# Designing a minibinder for the immunity protein Imm1

The target is Imm1, the immunity protein of a predicted polymorphic toxin system from Actinokineospora.

Target sequence: MTIVRAFFDEDEPVMLRTPADVAALLARAQADSREFNLPLFMQWYIEGSDAVEFGVGVNDDRGTLNFTGGNWPGLWFSQGDPDASEELLSYDYMSHERPVPASCEISFTRVVQAAQEFLSTGERPTSIAWKELHSE

Starting binder sequence: MNPEIRKIVDEILAQAKAEVEKQLQKTDDAEYVFFLVLEYSAVKLRQALIANGHSEPRDIADAKYALSDGVKAYVEELTQ

Folding the sequences together gives this model.
């Protein structure tokens, strides 16, 4: 069983134990992003491990994911519309700007599905398409 | 910020600045260079912090944003 520590705008994490916990946190983040017209970003870590860093952003009816560590070397970002601008959007994490390319935004529904999968497996979600950031 | 963490940030930032210079030889897309260098450097920063006993998510978050500010400023300096 995996427990996830989710950090966003407070010193103490929200502990996620069930798919319902994930859905509730992300629904709250969605409501807050709408209320404040501000994309919100979170960093998720597996309790008891520092191997994986899972970024979860919520922006109204969209959001974004990134993943690094564990069995997935490299930097992985959710693949949204391949024709979208590469413009950097500003998500907020602990009162700091977190840049997110517009092409990395996916639907909020897919963010929730992938985040629930991450809780279940502790691995990079398979329910969405990923792209790797290459330095060439 | 904890001085030990600041030292690690400064070391990673120095490496990031060198990488900014290399990437700007390949492209004039300043936003892309900022994003690319920041994301790769942030991974190295987290690994260095953990290796030196700094694994708290708040400490890592604060360090990453100090790194981000430094990388952004350097990209702007070279491309303004």
């Amino acid at each position: 069983m995996t427990i996830v520590r989710a950090f966003f705008d407070e010193d103490e994490p929200v502990m996620l134990r069930t798919p319902a916990d994930v859905a509730a946190l992300l629904a709250r983040a969605q409501a807050d992003s709408r209320e404040f017209n501000l994309p919100l970003f979170m960093q998720w870590y597996i309790e008891g491990s520092d191997a994986v860093e899972f970024g979860v952003g919520v922006n109204d009816d969209r959001g974004t994911l990134n993943f690094t560590g564990g069995n997935w070397p490299g930097l992985w970002f959710s693949q949204g519309d391949p024709d979208a601008s590469e413009e950097l959007l500003s998500y907020d994490y602990m009162s700091h700007e977190r840049p997110v390319p517009a092409s990395c935004e996916i639907s909020f529904t897919r963010v929730v599905q992938a985040a629930q999968e991450f809780l279940s497996t502790g691995e990079r979600p398979t329910s969405i398409a990923w792209k790797e950031l290459h330095s060439e | 910020m904890n001085p030990e963490i600041r030292k690690i940030v400064d070391e990673i930032l120095a490496q990031a600045k060198a990488e900014v210079e290399k990437q700007l030889q390949k492209t004039d897309d300043a936003e892309y260079v900022f994003f690319l260098v920041l994301e790769y450097s942030a991974v190295k920063l987290r690994q260095a912090l953990i290796a030196n006993g700094h694994s708290e998510p708040r400490d890592i978050a604060d360090a990453k944003y100090a790194l981000s500010d430094g990388v952004k400023a350097y990209v702007e300096e070279l491309t303004q």

All structures, and all verdicts on whether a replacement strengthens, weakens or preserves binding, are computed rather than measured.

## Q23Y, F35W and R46H

Problem. In binder helix 1, Q23 hydrogen-bonds to the backbone of target S135. In helix 2, F35 lies against target F77, L88, P101 and L133, while R46 touches target E53 and bonds to the D50 backbone. How do Q23Y, F35W and R46H fare together?

Solution. The variant ranks worse than the start, which remains the current lead. Y23 keeps its bond and W35 adds target P99, but H46 loses its bond. Tryptophan may fit the patch less well, though no replacement is isolated.

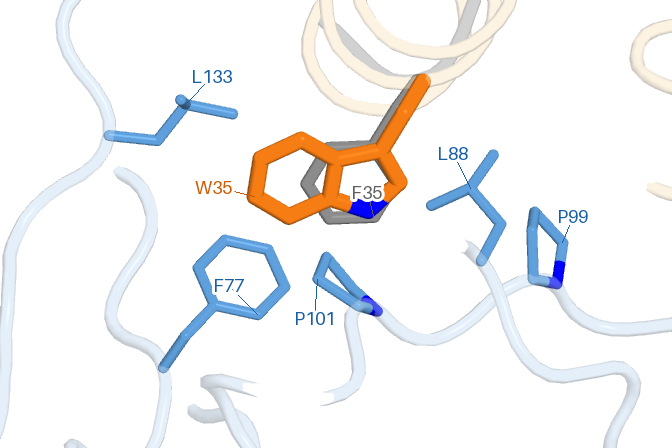
F35W beside target F77, L88, P101 and L133, with the old side chain gray, the new one orange and target residues blue. These views use one predicted model apiece and draw its polar contacts as dashes; only those that persist from model to model count as bonds in the text.

## F34I and E39Y

Problem. On helix 2, F34 touches target L88 and P99, while E39 meets target F77 and L133 and forms a salt bridge with R98. What follows from F34I and E39Y?

Solution. Predicted affinity decreases. I34 makes no lasting contact, and Y39 gains target L75 and a bond to the P99 backbone but loses the bridge. These gains probably cannot repay the missing charge pair and ring.

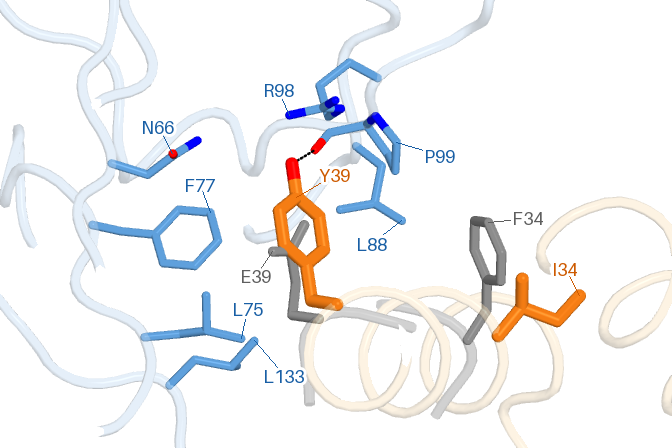
E39Y and F34I near target F77, L88, R98 and P99.

## A61F

Problem. A61, on helix 3, touches only target Y93. What does A61F do?

Solution. The ranking is essentially unchanged, and the current lead stays. F61 also reaches target F7, Y45 and M94, but binder R58 loses target M94 and binder L38 loses target P99. Gains and losses may cancel.

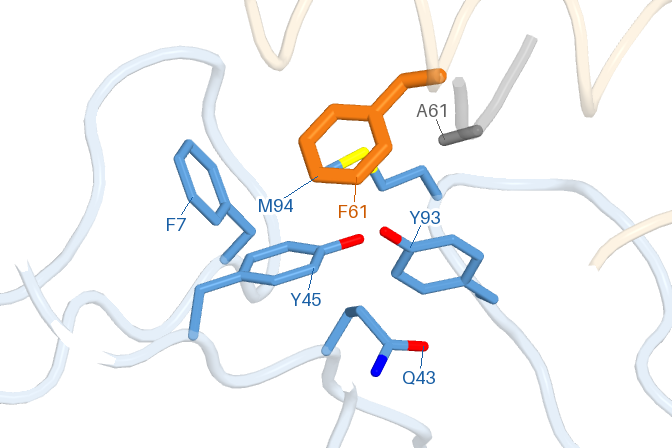
A61F among target F7, Y45, Y93 and M94.

## R46K

Problem. Binder R46 bonds to the backbone of target D50 and rests against E53. How does R46K compare?

Solution. Predicted affinity holds steady, and lysine is not adopted. K46 trades the backbone bond for a hydrogen bond to target Y45 and a salt bridge with E53. Either positive side chain seems to suit this acidic region.

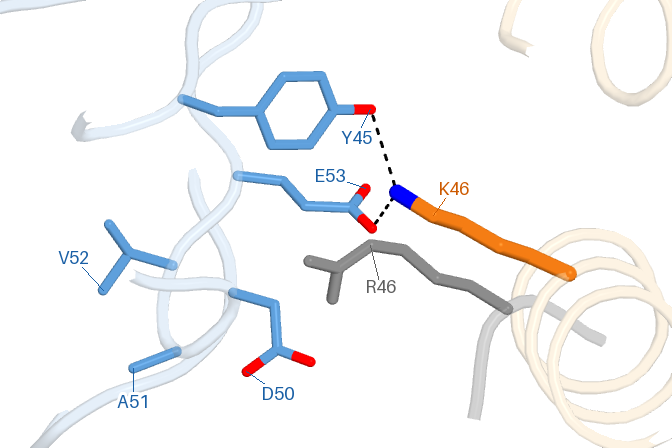
R46K beside target Y45, D50 and E53.

## E31Y, Y32T and V43S

Problem. Along helix 2, E31 touches target L88, Y32 grazes target H134, and V43 meets target L75. Where do E31Y, Y32T and V43S leave the design?

Solution. It ranks about level with the current lead and is set aside. Y31 adds target P99 and a hydrogen bond to E97, while T32 and S43 only brush the target. Better packing at 31 may offset looser packing at 43.

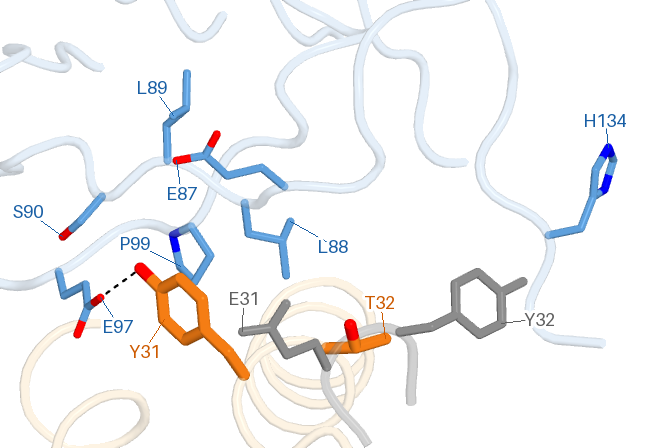
E31Y and Y32T near target L88, E97, P99 and H134.

## F35N and P57I

Problem. Binder F35 covers the hydrophobic patch around target F77, and P57, on helix 3, sits against target F7 and Y45. What happens with F35N and P57I?

Solution. The variant is a far poorer predicted binder. Its placement is too uncertain to read contacts. Polar asparagine probably suits the patch badly, although losing the proline could also matter.

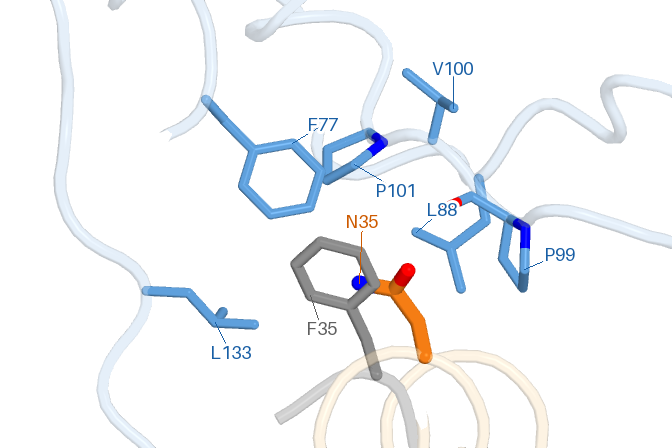
F35N with target F77, L88, P101 and L133.

## L38M, E39F and I50H

Problem. On helix 2, L38 touches target P99, E39 pairs with target R98, and I50 leans on target D50. How do L38M, E39F and I50H rank?

Solution. They rank far worse, with no reliable arrangement of the complex. Phenylalanine cannot form the salt bridge, a plausible cost shared with E39Y, but the other replacements may contribute.

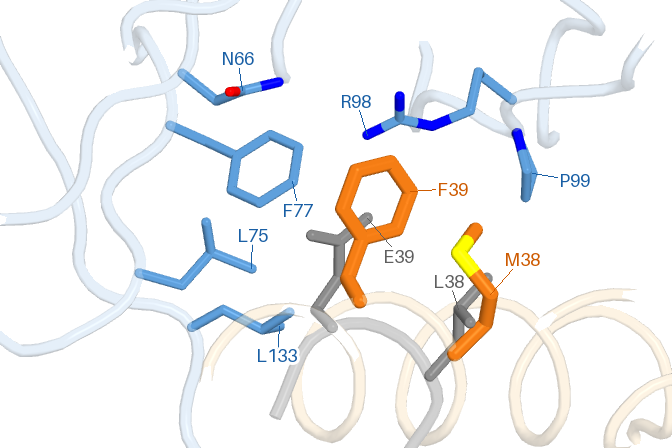
E39F and L38M with target F77, R98, P99 and L133.

## F35Y

Problem. Binder F35 contacts target F77, L88, P101 and L133. What is the effect of F35Y, which adds just a hydroxyl?

Solution. Predicted affinity decreases. Y35 has the same partners, so the contacts alone do not explain this. A likely cost is taking the hydroxyl out of water into nonpolar surroundings.

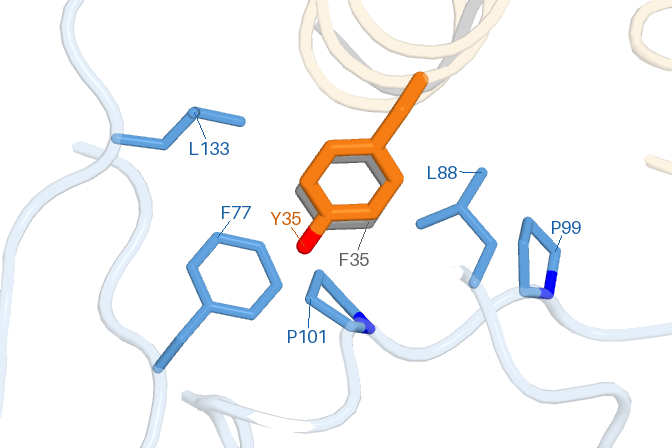
F35Y against target F77, L88, P101 and L133.

## Y40L and S68A

Problem. Y40, on helix 2, touches target L75, L133 and S135 and bonds to the L133 backbone. S68, on helix 3, has no regular target partner. What comes of Y40L and S68A?

Solution. The variant ranks better and becomes the current lead. L40 retains target L133 and S135 without the bond, binder E39 shifts from target L133 to L75, and A68 stays off the interface. Leucine may fit more easily, or alanine may stabilize its helix; their effects are not separated.

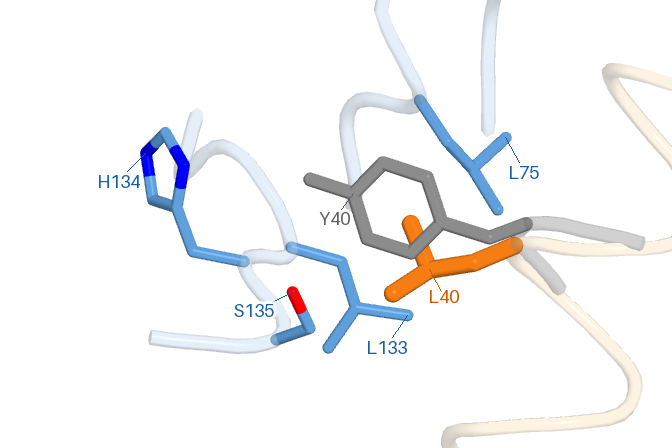
Y40L beside target L75, L133 and S135.

## F35E, E39L and A61T

Problem. Binder F35 covers its patch, now including target P99. E39 bridges to target R98, and A61 grazes target Y93 and M94. How do F35E, E39L and A61T fare?

Solution. Predicted affinity decreases sharply, and no trustworthy placement emerges. Putting a charge on a hydrophobic patch while removing a salt bridge is the likely cause.

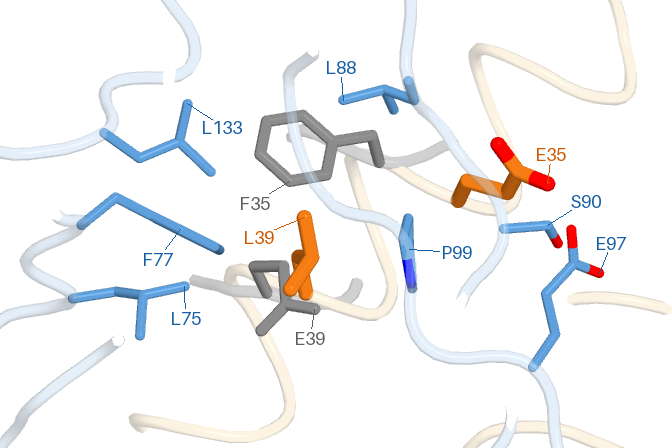
F35E and E39L with target L75, F77, L88 and P99.

## F35I and R58I

Problem. Binder F35 spans target F77, L88, P99, P101 and L133. R58, on helix 3, pairs with target D11, bonds to the E10 backbone and touches M94. What do F35I and R58I do?

Solution. This variant ranks far worse. I35 keeps only target L88 and P99, and I58 only target M94. Isoleucine appears too short to cover the patch, though the lost polar contacts at 58 may add to the cost.

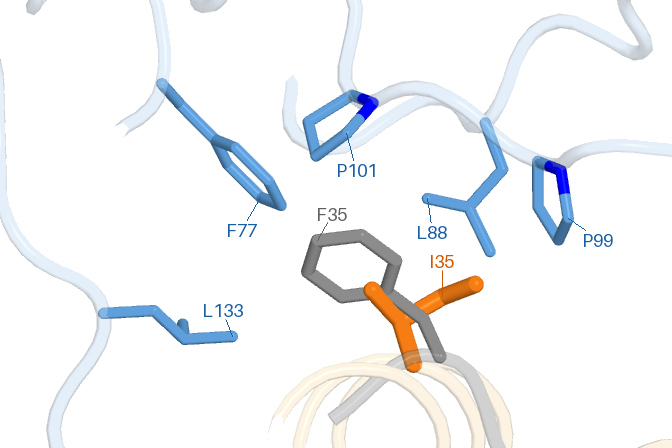
F35I near target F77, L88, P99, P101 and L133.

## Y65F

Problem. Y65, on helix 3, rests against target Y93 and H96. What happens when Y65F removes its hydroxyl?

Solution. The variant is a far better predicted binder and takes over as the current lead. F65 adds target M94, binder F34 gains target P99, and binder K64 no longer lies near the like-charged target R98. Without a hydroxyl to keep hydrated, the ring may settle more snugly.

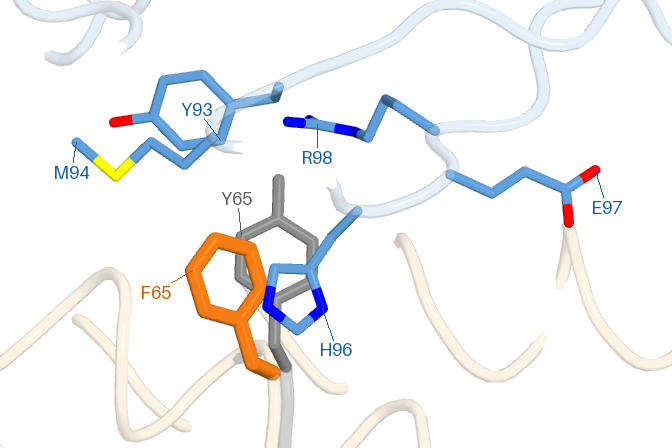
Y65F beside target Y93, M94 and H96.

## L38F, A61I and K64E

Problem. Binder L38 now lacks a stable contact, A61 brushes target Y93 and M94, and K64, on helix 3, forms a salt bridge with target E53. How do L38F, A61I and K64E compare?

Solution. Predicted affinity increases, and all three enter the current lead. F38 lies against target R98, and I61 against target F7, Y45 and Y93. E64 hydrogen-bonds to target Q43 but sits near negative E53. The added packing and bond may together outweigh that repulsion, although enlarging 61 alone, to phenylalanine, brought no gain.

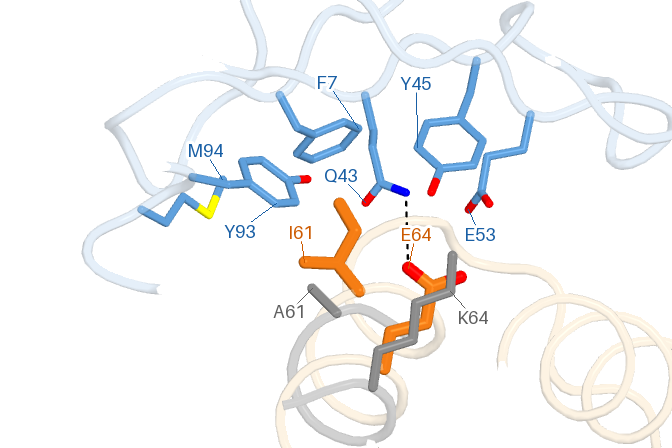
A61I and K64E among target F7, Q43, Y45, E53 and Y93.

## F38I, L40K and I50V

Problem. Binder F38 touches target R98, L40 meets target L133 and S135, and I50 contacts target D50. What results from F38I, L40K and I50V?

Solution. The result is a poorer predicted binder. I38 leaves target R98 and merely skims P99, while K40 and V50 keep their partners. Losing the ring, or placing a charge beside target L133, may be responsible.

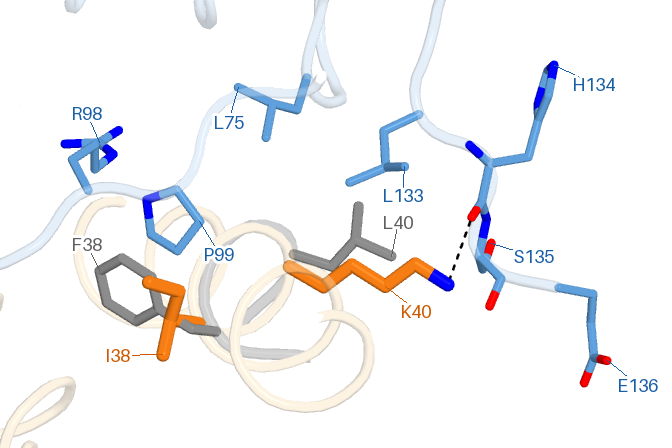
L40K and F38I near target R98, P99, L133 and S135.

## E31R, L40I and E64Q

Problem. Binder E31 touches target L88 near acidic E97, E64 bonds to target Q43 near acidic E53, and L40 meets target L133 and S135. How do E31R, L40I and E64Q rank?

Solution. They rank about the same, so the current lead stands. R31 bridges to target E97 and bonds to S90 and the L88 backbone. Q64 bonds to target Q43 and E53, while I40 loses target S135. The new polar contacts may gain little over contacts with water, or I40 may offset them.

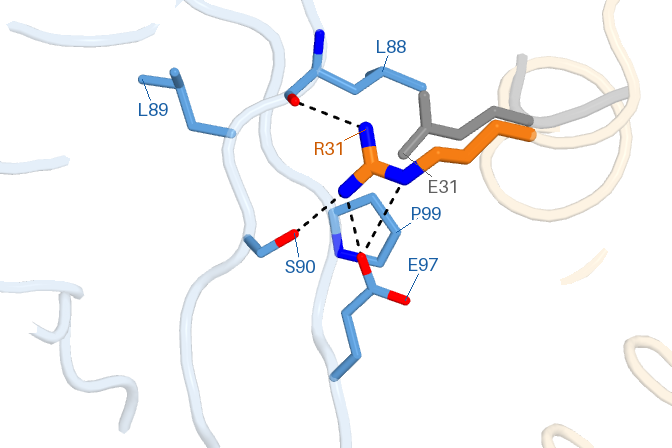
E31R beside target L88, S90 and E97.

## R58F and K72N

Problem. On helix 3, R58 and K72 form salt bridges with target D11 and E97, respectively. What do R58F and K72N change?

Solution. Predicted affinity is about the same, and neither is kept. Both bridges vanish, F58 meets target F7, and N72 finds no steady partner. The bridges may be worth little, or the new ring may compensate.

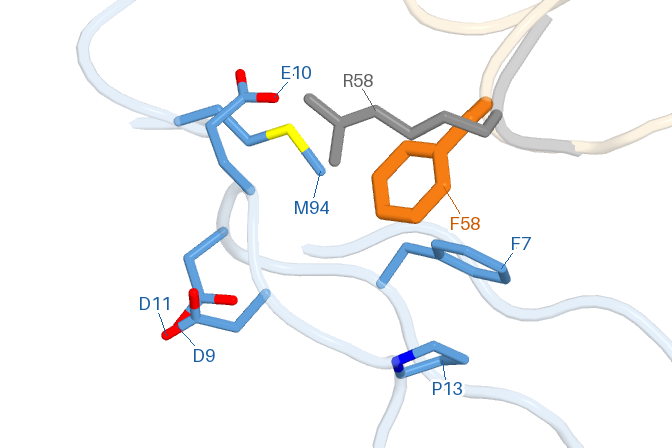
R58F near target F7, D11 and M94.

## The resulting design

The best design carries L38F, Y40L, A61I, K64E, Y65F and S68A. It ranks far better than the start, and its interface is predicted with confidence.

Final sequence: MNPEIRKIVDEILAQAKAEVEKQLQKTDDAEYVFFLVFELSAVKLRQALIANGHSEPRDIIDAEFALADGVKAYVEELTQ

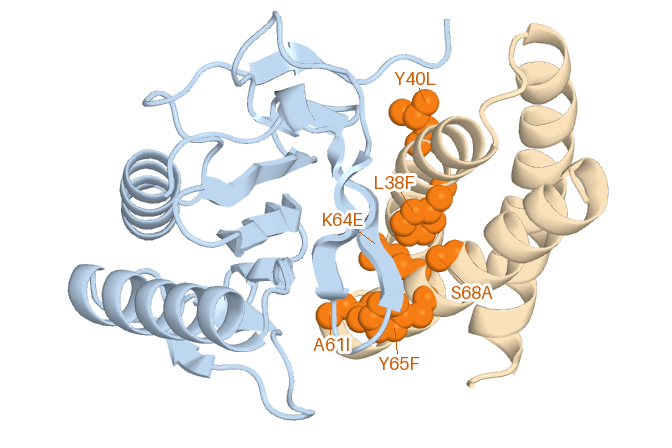
The final complex, with the target pale blue, the binder pale orange and side chains that differ from the start as orange spheres.

## What the target wants

On binder helix 2, the predictions favor phenylalanine at 35, covering target F77, L88, P99, P101 and L133, and glutamate at 39, pairing with target R98. Every variant altering either ranks worse, though only F35Y is tested alone. Leucine at 40 and phenylalanine at 38 are favored within combinations, and 46 accepts arginine or lysine.

On helix 3, the clearest preference is phenylalanine over tyrosine at 65, against target Y93, M94 and H96. The favored design also sets P57 and I61 against target F7 and Y45, with alanine at 68 off the interface. Charges at binder 31, 58, 64 and 72 appear more negotiable.

The predictions argue against ring hydroxyls at 35 and 65, smaller or polar side chains at 35, and giving up the acid at 39. Extra contacts alone do not ensure higher predicted affinity.